Binder Design for a Bacterial PilZ Domain-Containing Protein

Target sequence: MLPINPDEQRVDFRVPVDILLNKYIKGRPYVARASNLSRRGLLVHRLFEPENEEVTVGLQFQLPGTERVITCAGRVIYEHRWLPANGVEFTHIAPEHQELLDSYVLDNLPWP

Starting minibinder: MSKEEERALGLMMARILVDQYRRGEITAEVVLKYLEMPDEEFYKEYPEQKKLRDEAKEEIESQ

Folding the sequences together gives this model.
């Protein structure tokens, strides 16, 4: 169901994805998996990265169904309650890439 | 306006904005901000959309 923003709270709409991506920690790439995407960030599941306390990460991923690769910086903003996954907010992203993300999210929202 | 009418207005505005996006008249950012922001904040940032909201409101109220 497409939620309507009722003046009560700000929300980020998320679309389901299944993306293998490069997550850079201290300049080293590790493969991770994203399961949802919004214009502001990703839910990123840890696969092979070592335990660490790094908050700043690099991200490189391909939008599904496109040839476009997004490269940006991100910040870990929370740990998922039950999954080995973090909410990662985009922090440095080119306007061109932000537009691609916005188009992707909008085009994949469930419309009634 | 009733709660049901407010929801109908929100859906109608979302459809109007998506159609504008599909015609290339606005960016996806505008549509997502409409869906994500409280109405007061949205119309402060995009005052040009108030006319369309008022027209949609009249359409709903005429039913």
């Amino acid at each position: 169901m497409l939620p309507i923003n009722p003046d009560e709270q700000r929300v980020d709409f998320r679309v389901p994805v299944d993306i293998l991506l490069n997550k850079y920690i201290k300049g080293r790439p590790y493969v991770a998996r994203a399961s949802n995407l919004s214009r502001r960030g990703l839910l990123v599941h840890r696969l092979f990265e070592p335990e660490n306390e790094e908050v700043t990460v690099g991200l490189q991923f391909q939008l599904p169904g496109t040839e476009r690769v997004i490269t940006c910086a991100g910040r870990v903003i929370y740990e998922h309650r039950w999954l080995p996954a973090n909410g990662v907010e985009f922090t440095h992203i080119a306007p061109e890439h932000q537009e691609l993300l916005d188009s992707y999210v909008l085009d994949n929202l469930p419309w009634p | 306006m009733s709660k049901e009418e407010e929801r109908a207005l929100g859906l109608m505005m979302a459809r109007i904005l998506v159609d504008q996006y599909r015609r290339g008249e606005i960016t996806a950012e505008v549509v997502l901000k409409y869906l994500e922001m409280p109405d007061e904040e949205f119309y402060k940032e995009y005052p040009e959309q108030k006319k369309l909201r008022d027209e949609a409101k009249e359409e709903i109220e005429s039913q």

All structures and binding effects here are computed estimates, untested by experiment.

1. Problem: Binder L32, on helix 2, rests against target R39, D102, V105 and L106. Is binding lost with L32F? Solution: No, a large gain is predicted, and this becomes the running best. The ring keeps those partners and adds target F13, probably filling the hydrophobic site more fully.

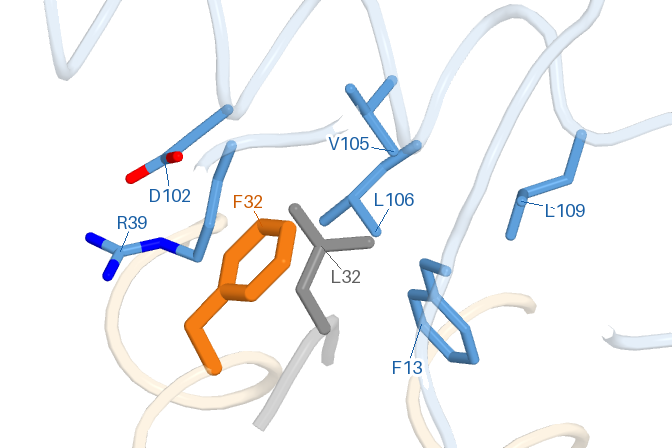
L32F beside target F13, R39 and L106, with the old side chain gray, the new orange and target residues blue. Dashes in these pictures mark polar contacts in a single prediction; only those that persist from model to model count as bonds in the text.

2. Problem: Binder D39, on helix 3, has no lasting target contact. After D39L, does the binder attach better? Solution: No, it is predicted to attach far less well, and no reliable pose emerges. The contacts do not explain why.

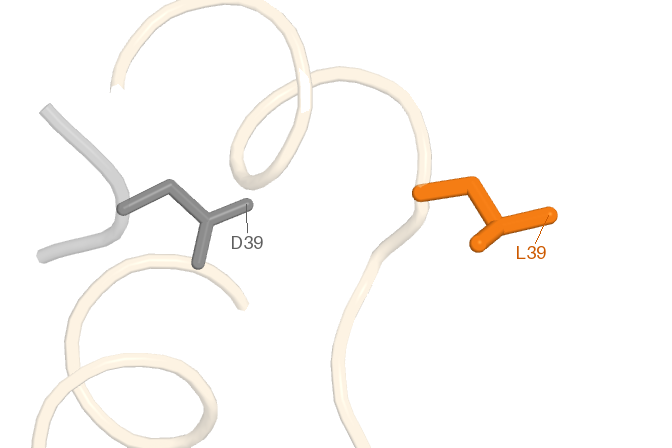
D39L overlaid on the earlier pose, with no target residue close enough to draw.

3. Problem: On binder helix 1, L11 touches target L2 and I4, and A14 grazes F13. On helix 2, F32 occupies the site beside target F13 and L106, and L35 touches V11 and F13. Would I regret ordering L11Q, A14I, F32M and L35M together? Solution: No, predicted binding improves, giving a new running best. Q11 only brushes its partners, I14 reaches target P3, F13 and W111, M32 keeps F13, and M35 meets P3, R10 and F13. Binder Y34 also gains hydrogen bonds to target R10. Fuller packing around F13 may help, but no single edit can be credited.

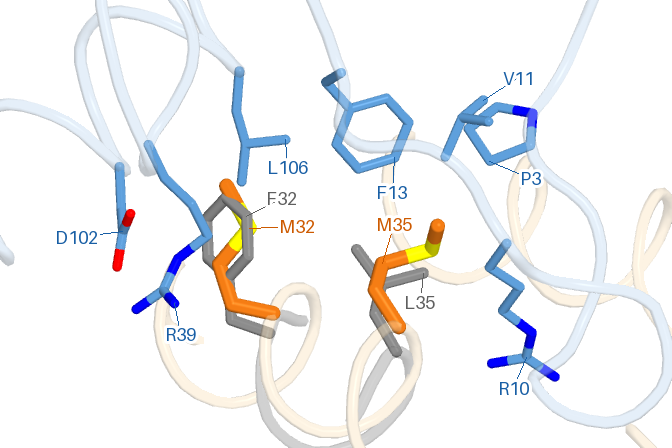
F32M and L35M near target P3, R10, F13 and L106.

4. Problem: Binder M32 lies against target F13, R39, D102 and L106. After M32L, is binding more or less avid? Solution: Much less avid, the prediction says. The pose shifts, and both L32 and binder I14 lose target F13. Phenylalanine and methionine each touch that ring from position 32, so leucine probably lacks the reach.

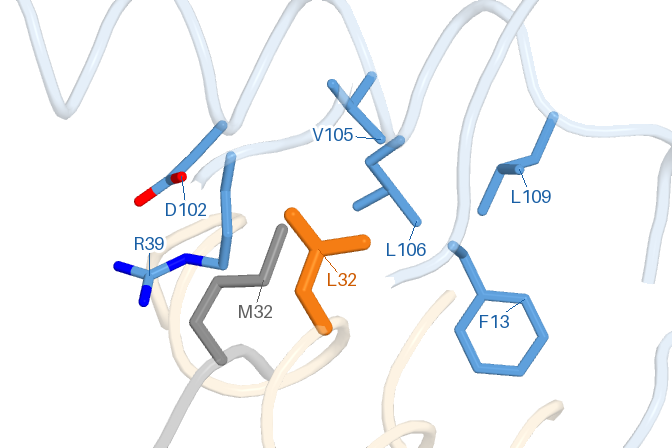
M32L among target F13, R39, D102, V105 and L106.

5. Problem: On binder helix 1, R7 and Q11 graze target I4, and Q11 also L2. Binder Y21 leans on target L106 and hydrogen-bonds to D107, while binder R22 bonds to the backbone of L109, W111 and P112. Does the R7N, Q11M, Y21E, R22K variant lose or gain affinity? Solution: It loses a great deal of predicted affinity, with no dependable pose. Glutamate near target D107 could be repelled, and lysine offers fewer hydrogen bonds than arginine, though the edits cannot be separated.

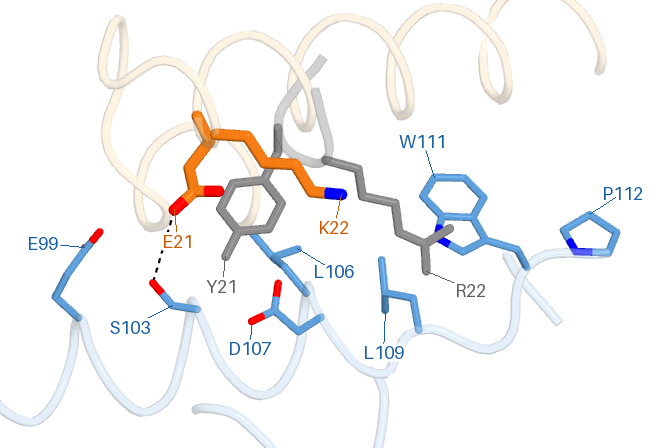
Y21E and R22K near target L106, D107, L109 and W111.

6. Problem: In the running best, binder D39 now forms a salt bridge with target R10. D39L: keep or toss? Solution: Toss; predicted binding worsens. Leucine makes no stable contact, the pose moves, and binder Y34 loses a hydrogen bond to R10. The missing charge probably matters, but design 2 suffered with no bridge to lose, so the explanation is partial.

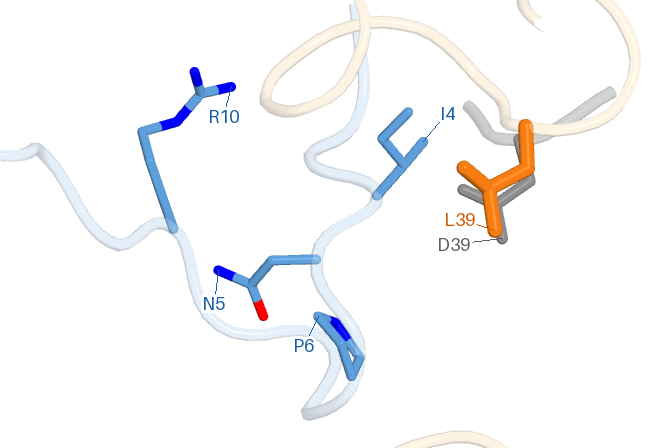
D39L near target P6 and R10.

7. Problem: Binder R7 only skims target I4. Is binding lost with R7A? Solution: No, it is predicted to be roughly preserved, and the running best stands. Alanine brushes target I4 and N5, suggesting that the long side chain adds little here.

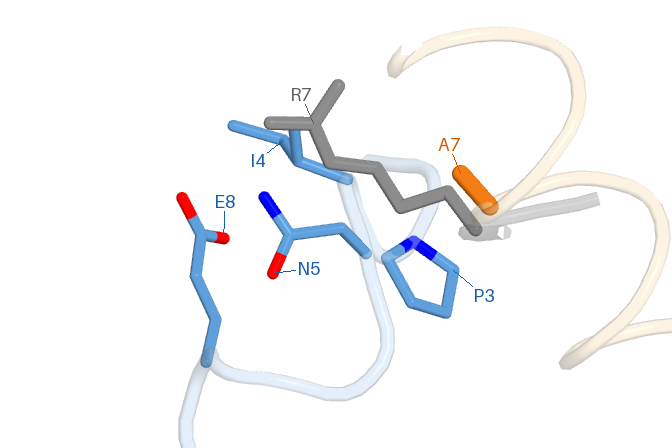
R7A beside target I4 and N5.

8. Problem: Binder G10, in helix 1, makes no steady target contact. After G10A, does the binder attach better? Solution: Yes, it is predicted to attach better, and this becomes the running best. Alanine touches target I4 and R10 only lightly. It favors helices more than glycine does, so a steadier helix 1 may be the reason.

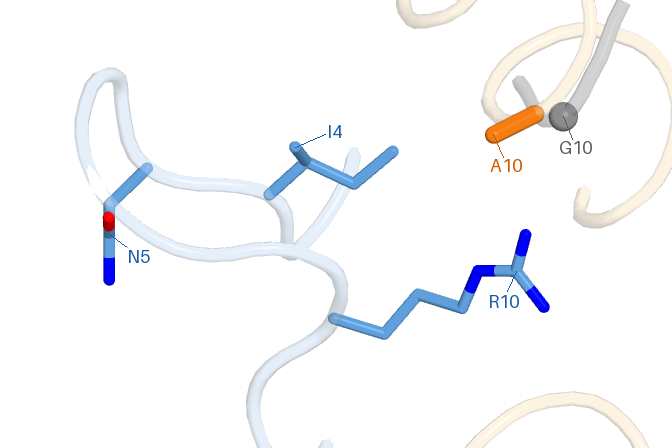
G10A near target I4, N5 and R10.

9. Problem: Binder Q11 touches target L2, while binder I14, M32 and M35 surround target F13, with I14 also reaching P3, I4 and W111. Would I regret ordering Q11L, I14A, M32L and M35L together? Solution: Probably; predicted binding gets far worse. The pose shifts, L11, A14 and L35 settle against target V11, and L32 loses F13 and L106. Shorter side chains likely fit the patch poorly, though only M32L has been tried alone.

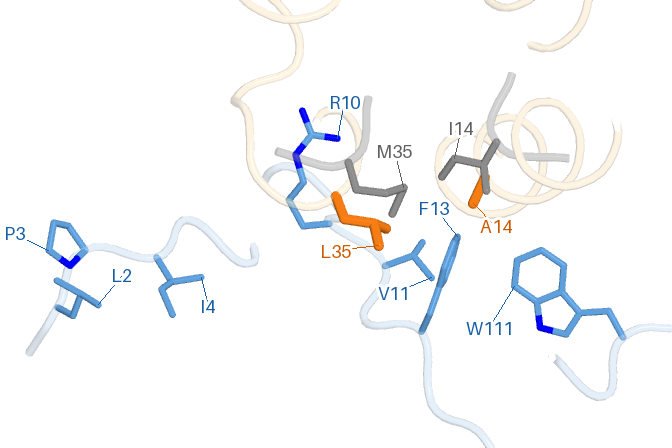
I14A and M35L near target P3, V11, F13 and W111.

10. Problem: Binder E36, on helix 2, forms salt bridges with target R39 and R40. After E36R, is binding more or less avid? Solution: Apparently neither; the prediction hardly moves, and the running best stays. Arginine lies against target R39 despite their like charges. Perhaps water screens these charges, making the bridges worth little.

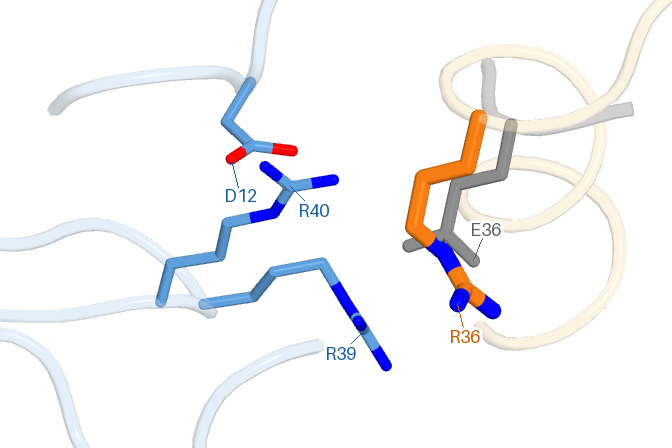
E36R beside target D12, R39 and R40.

11. Problem: Binder Q11 rests on target L2. Does Q11R lose or gain affinity relative to the running best? Solution: Neither, by prediction, so Q11 stays. Arginine touches target L2 and I4, and the stem of either polar side chain probably covers this spot adequately.

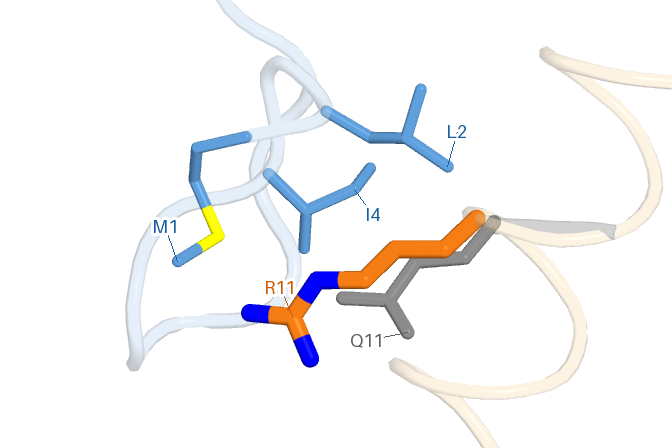
Q11R next to target L2 and I4.

12. Problem: Binder V18, on helix 1, nestles against target F13, L109 and W111, and binder M32 against F13, R39, D102 and L106. Binder Y34 and D39 both hold target R10. V18K, M32E, Y34R and D39N together: keep or toss? Solution: Toss; predicted binding falls sharply, and no trustworthy pose remains. Likely causes include charges placed in a hydrophobic patch and lost partners for R10, but their shares are unknown.

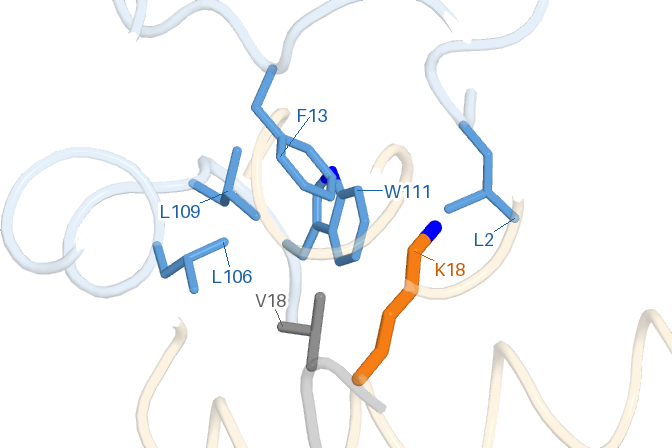
V18K overlaid on the earlier pose, near target F13, L109 and W111.

13. Problem: Binder R22 hydrogen-bonds to the backbone of target L109. Is binding lost with R22E? Solution: Yes, a steep decline is predicted. Glutamate finds no steady partner, while binder I14 loses target W111 and binder V18 loses F13. A carboxylate cannot donate a hydrogen bond to a backbone carbonyl, which probably loosens helix 1.

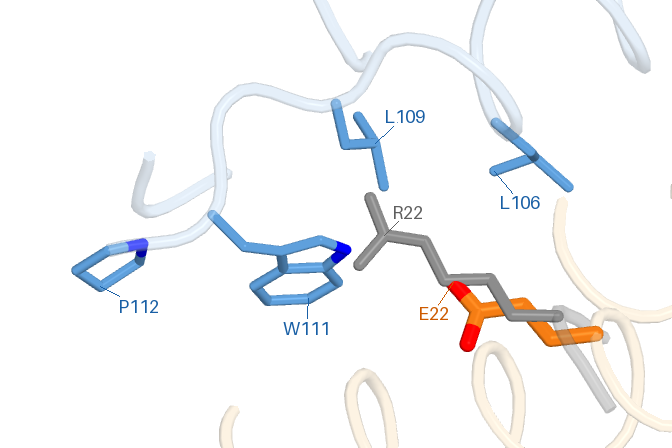
R22E near target L109, W111 and P112.

14. Problem: Binder R7 bonds to the backbone of target P6, and binder Y21 engages L106 and D107. On binder helix 2, A28 touches target D102, and M35 touches P3, R10 and F13. After R7V, Y21T, A28L and M35Q, does the binder attach better? Solution: No, it is predicted to attach far less well, without a credible pose. Threonine may fall short, leucine may crowd D102, and glutamine may be too polar, but none is tested alone.

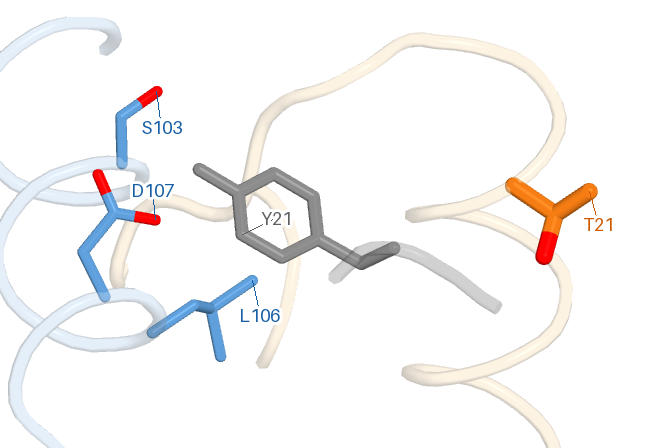
Y21T overlaid on the earlier pose, near target S103, L106 and D107.

15. Problem: Binder M12, in helix 1, has no persistent target contact. Would I regret ordering M12N? Solution: Probably; predicted binding is far worse, and the pose becomes uncertain. Target contacts offer no explanation. Asparagine suits helices poorly and may unsettle the binder's own fold.

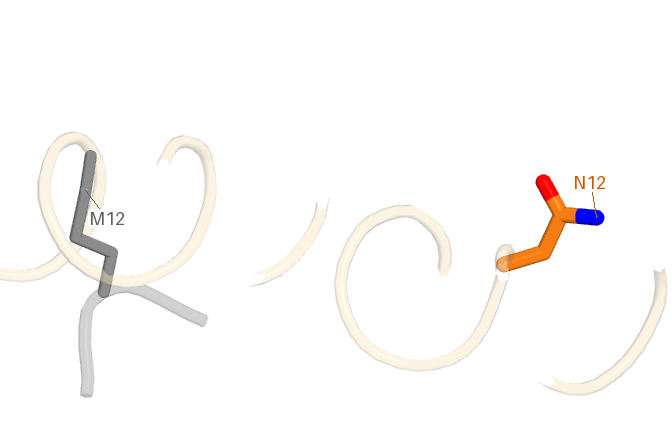
M12N overlaid on the earlier pose, with no target residue within drawing range.

16. Problem: Binder D39 pairs with the charge of target R10. After D39Q, is binding more or less avid? Solution: Less avid, according to the prediction. Glutamine holds no lasting contact, and binder Y34 loses its hydrogen bonds to R10. Aspartate may keep that arginine in place, since neither polar nor hydrophobic neutral replacements match it.

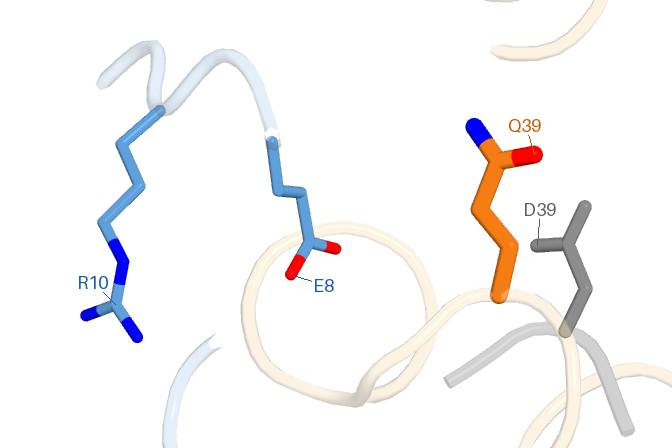
D39Q near target E8 and R10.

The overall best is design 8, which carries G10A, L11Q, A14I, L32M and L35M and is predicted to bind far better than the start.

Final sequence: MSKEEERALAQMMIRILVDQYRRGEITAEVVMKYMEMPDEEFYKEYPEQKKLRDEAKEEIESQ

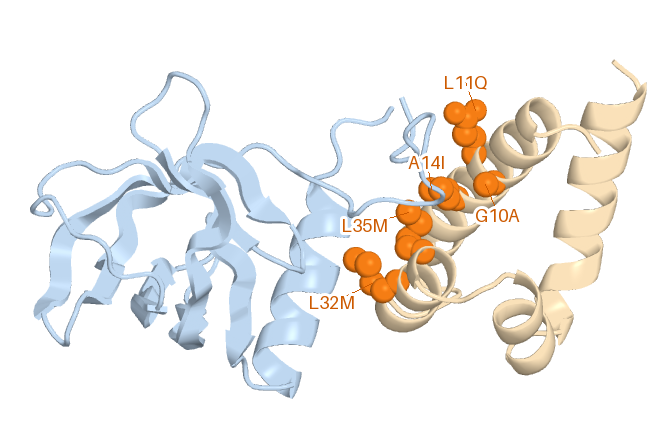
The final complex, with the target pale blue, the binder pale orange and side chains changed from the start as orange spheres.

The predictions favor hydrophobic cover over target F13 and its neighbors P3, L106, L109 and W111, supplied by binder I14, V18, V31, M32 and M35. The evidence is clearest at binder position 32, where methionine or phenylalanine reaches F13 and outperforms leucine.

Around that patch, they favor binder R22 donating a hydrogen bond to the target backbone and acidic binder D39 facing target R10. Binder Y21, at target L106 and D107, and Y34, at target R10, combine ring packing with hydrogen bonding, though neither is edited alone. Within binder helix 1, alanine is preferred to glycine at 10, and methionine to asparagine at 12.

Binder positions 7, 11 and 36 tolerate the single edits tried. The predictions argue against leucine at binder position 32, glutamate at 22 and a neutral residue at 39, and, less directly, against charged or shortened side chains over target F13.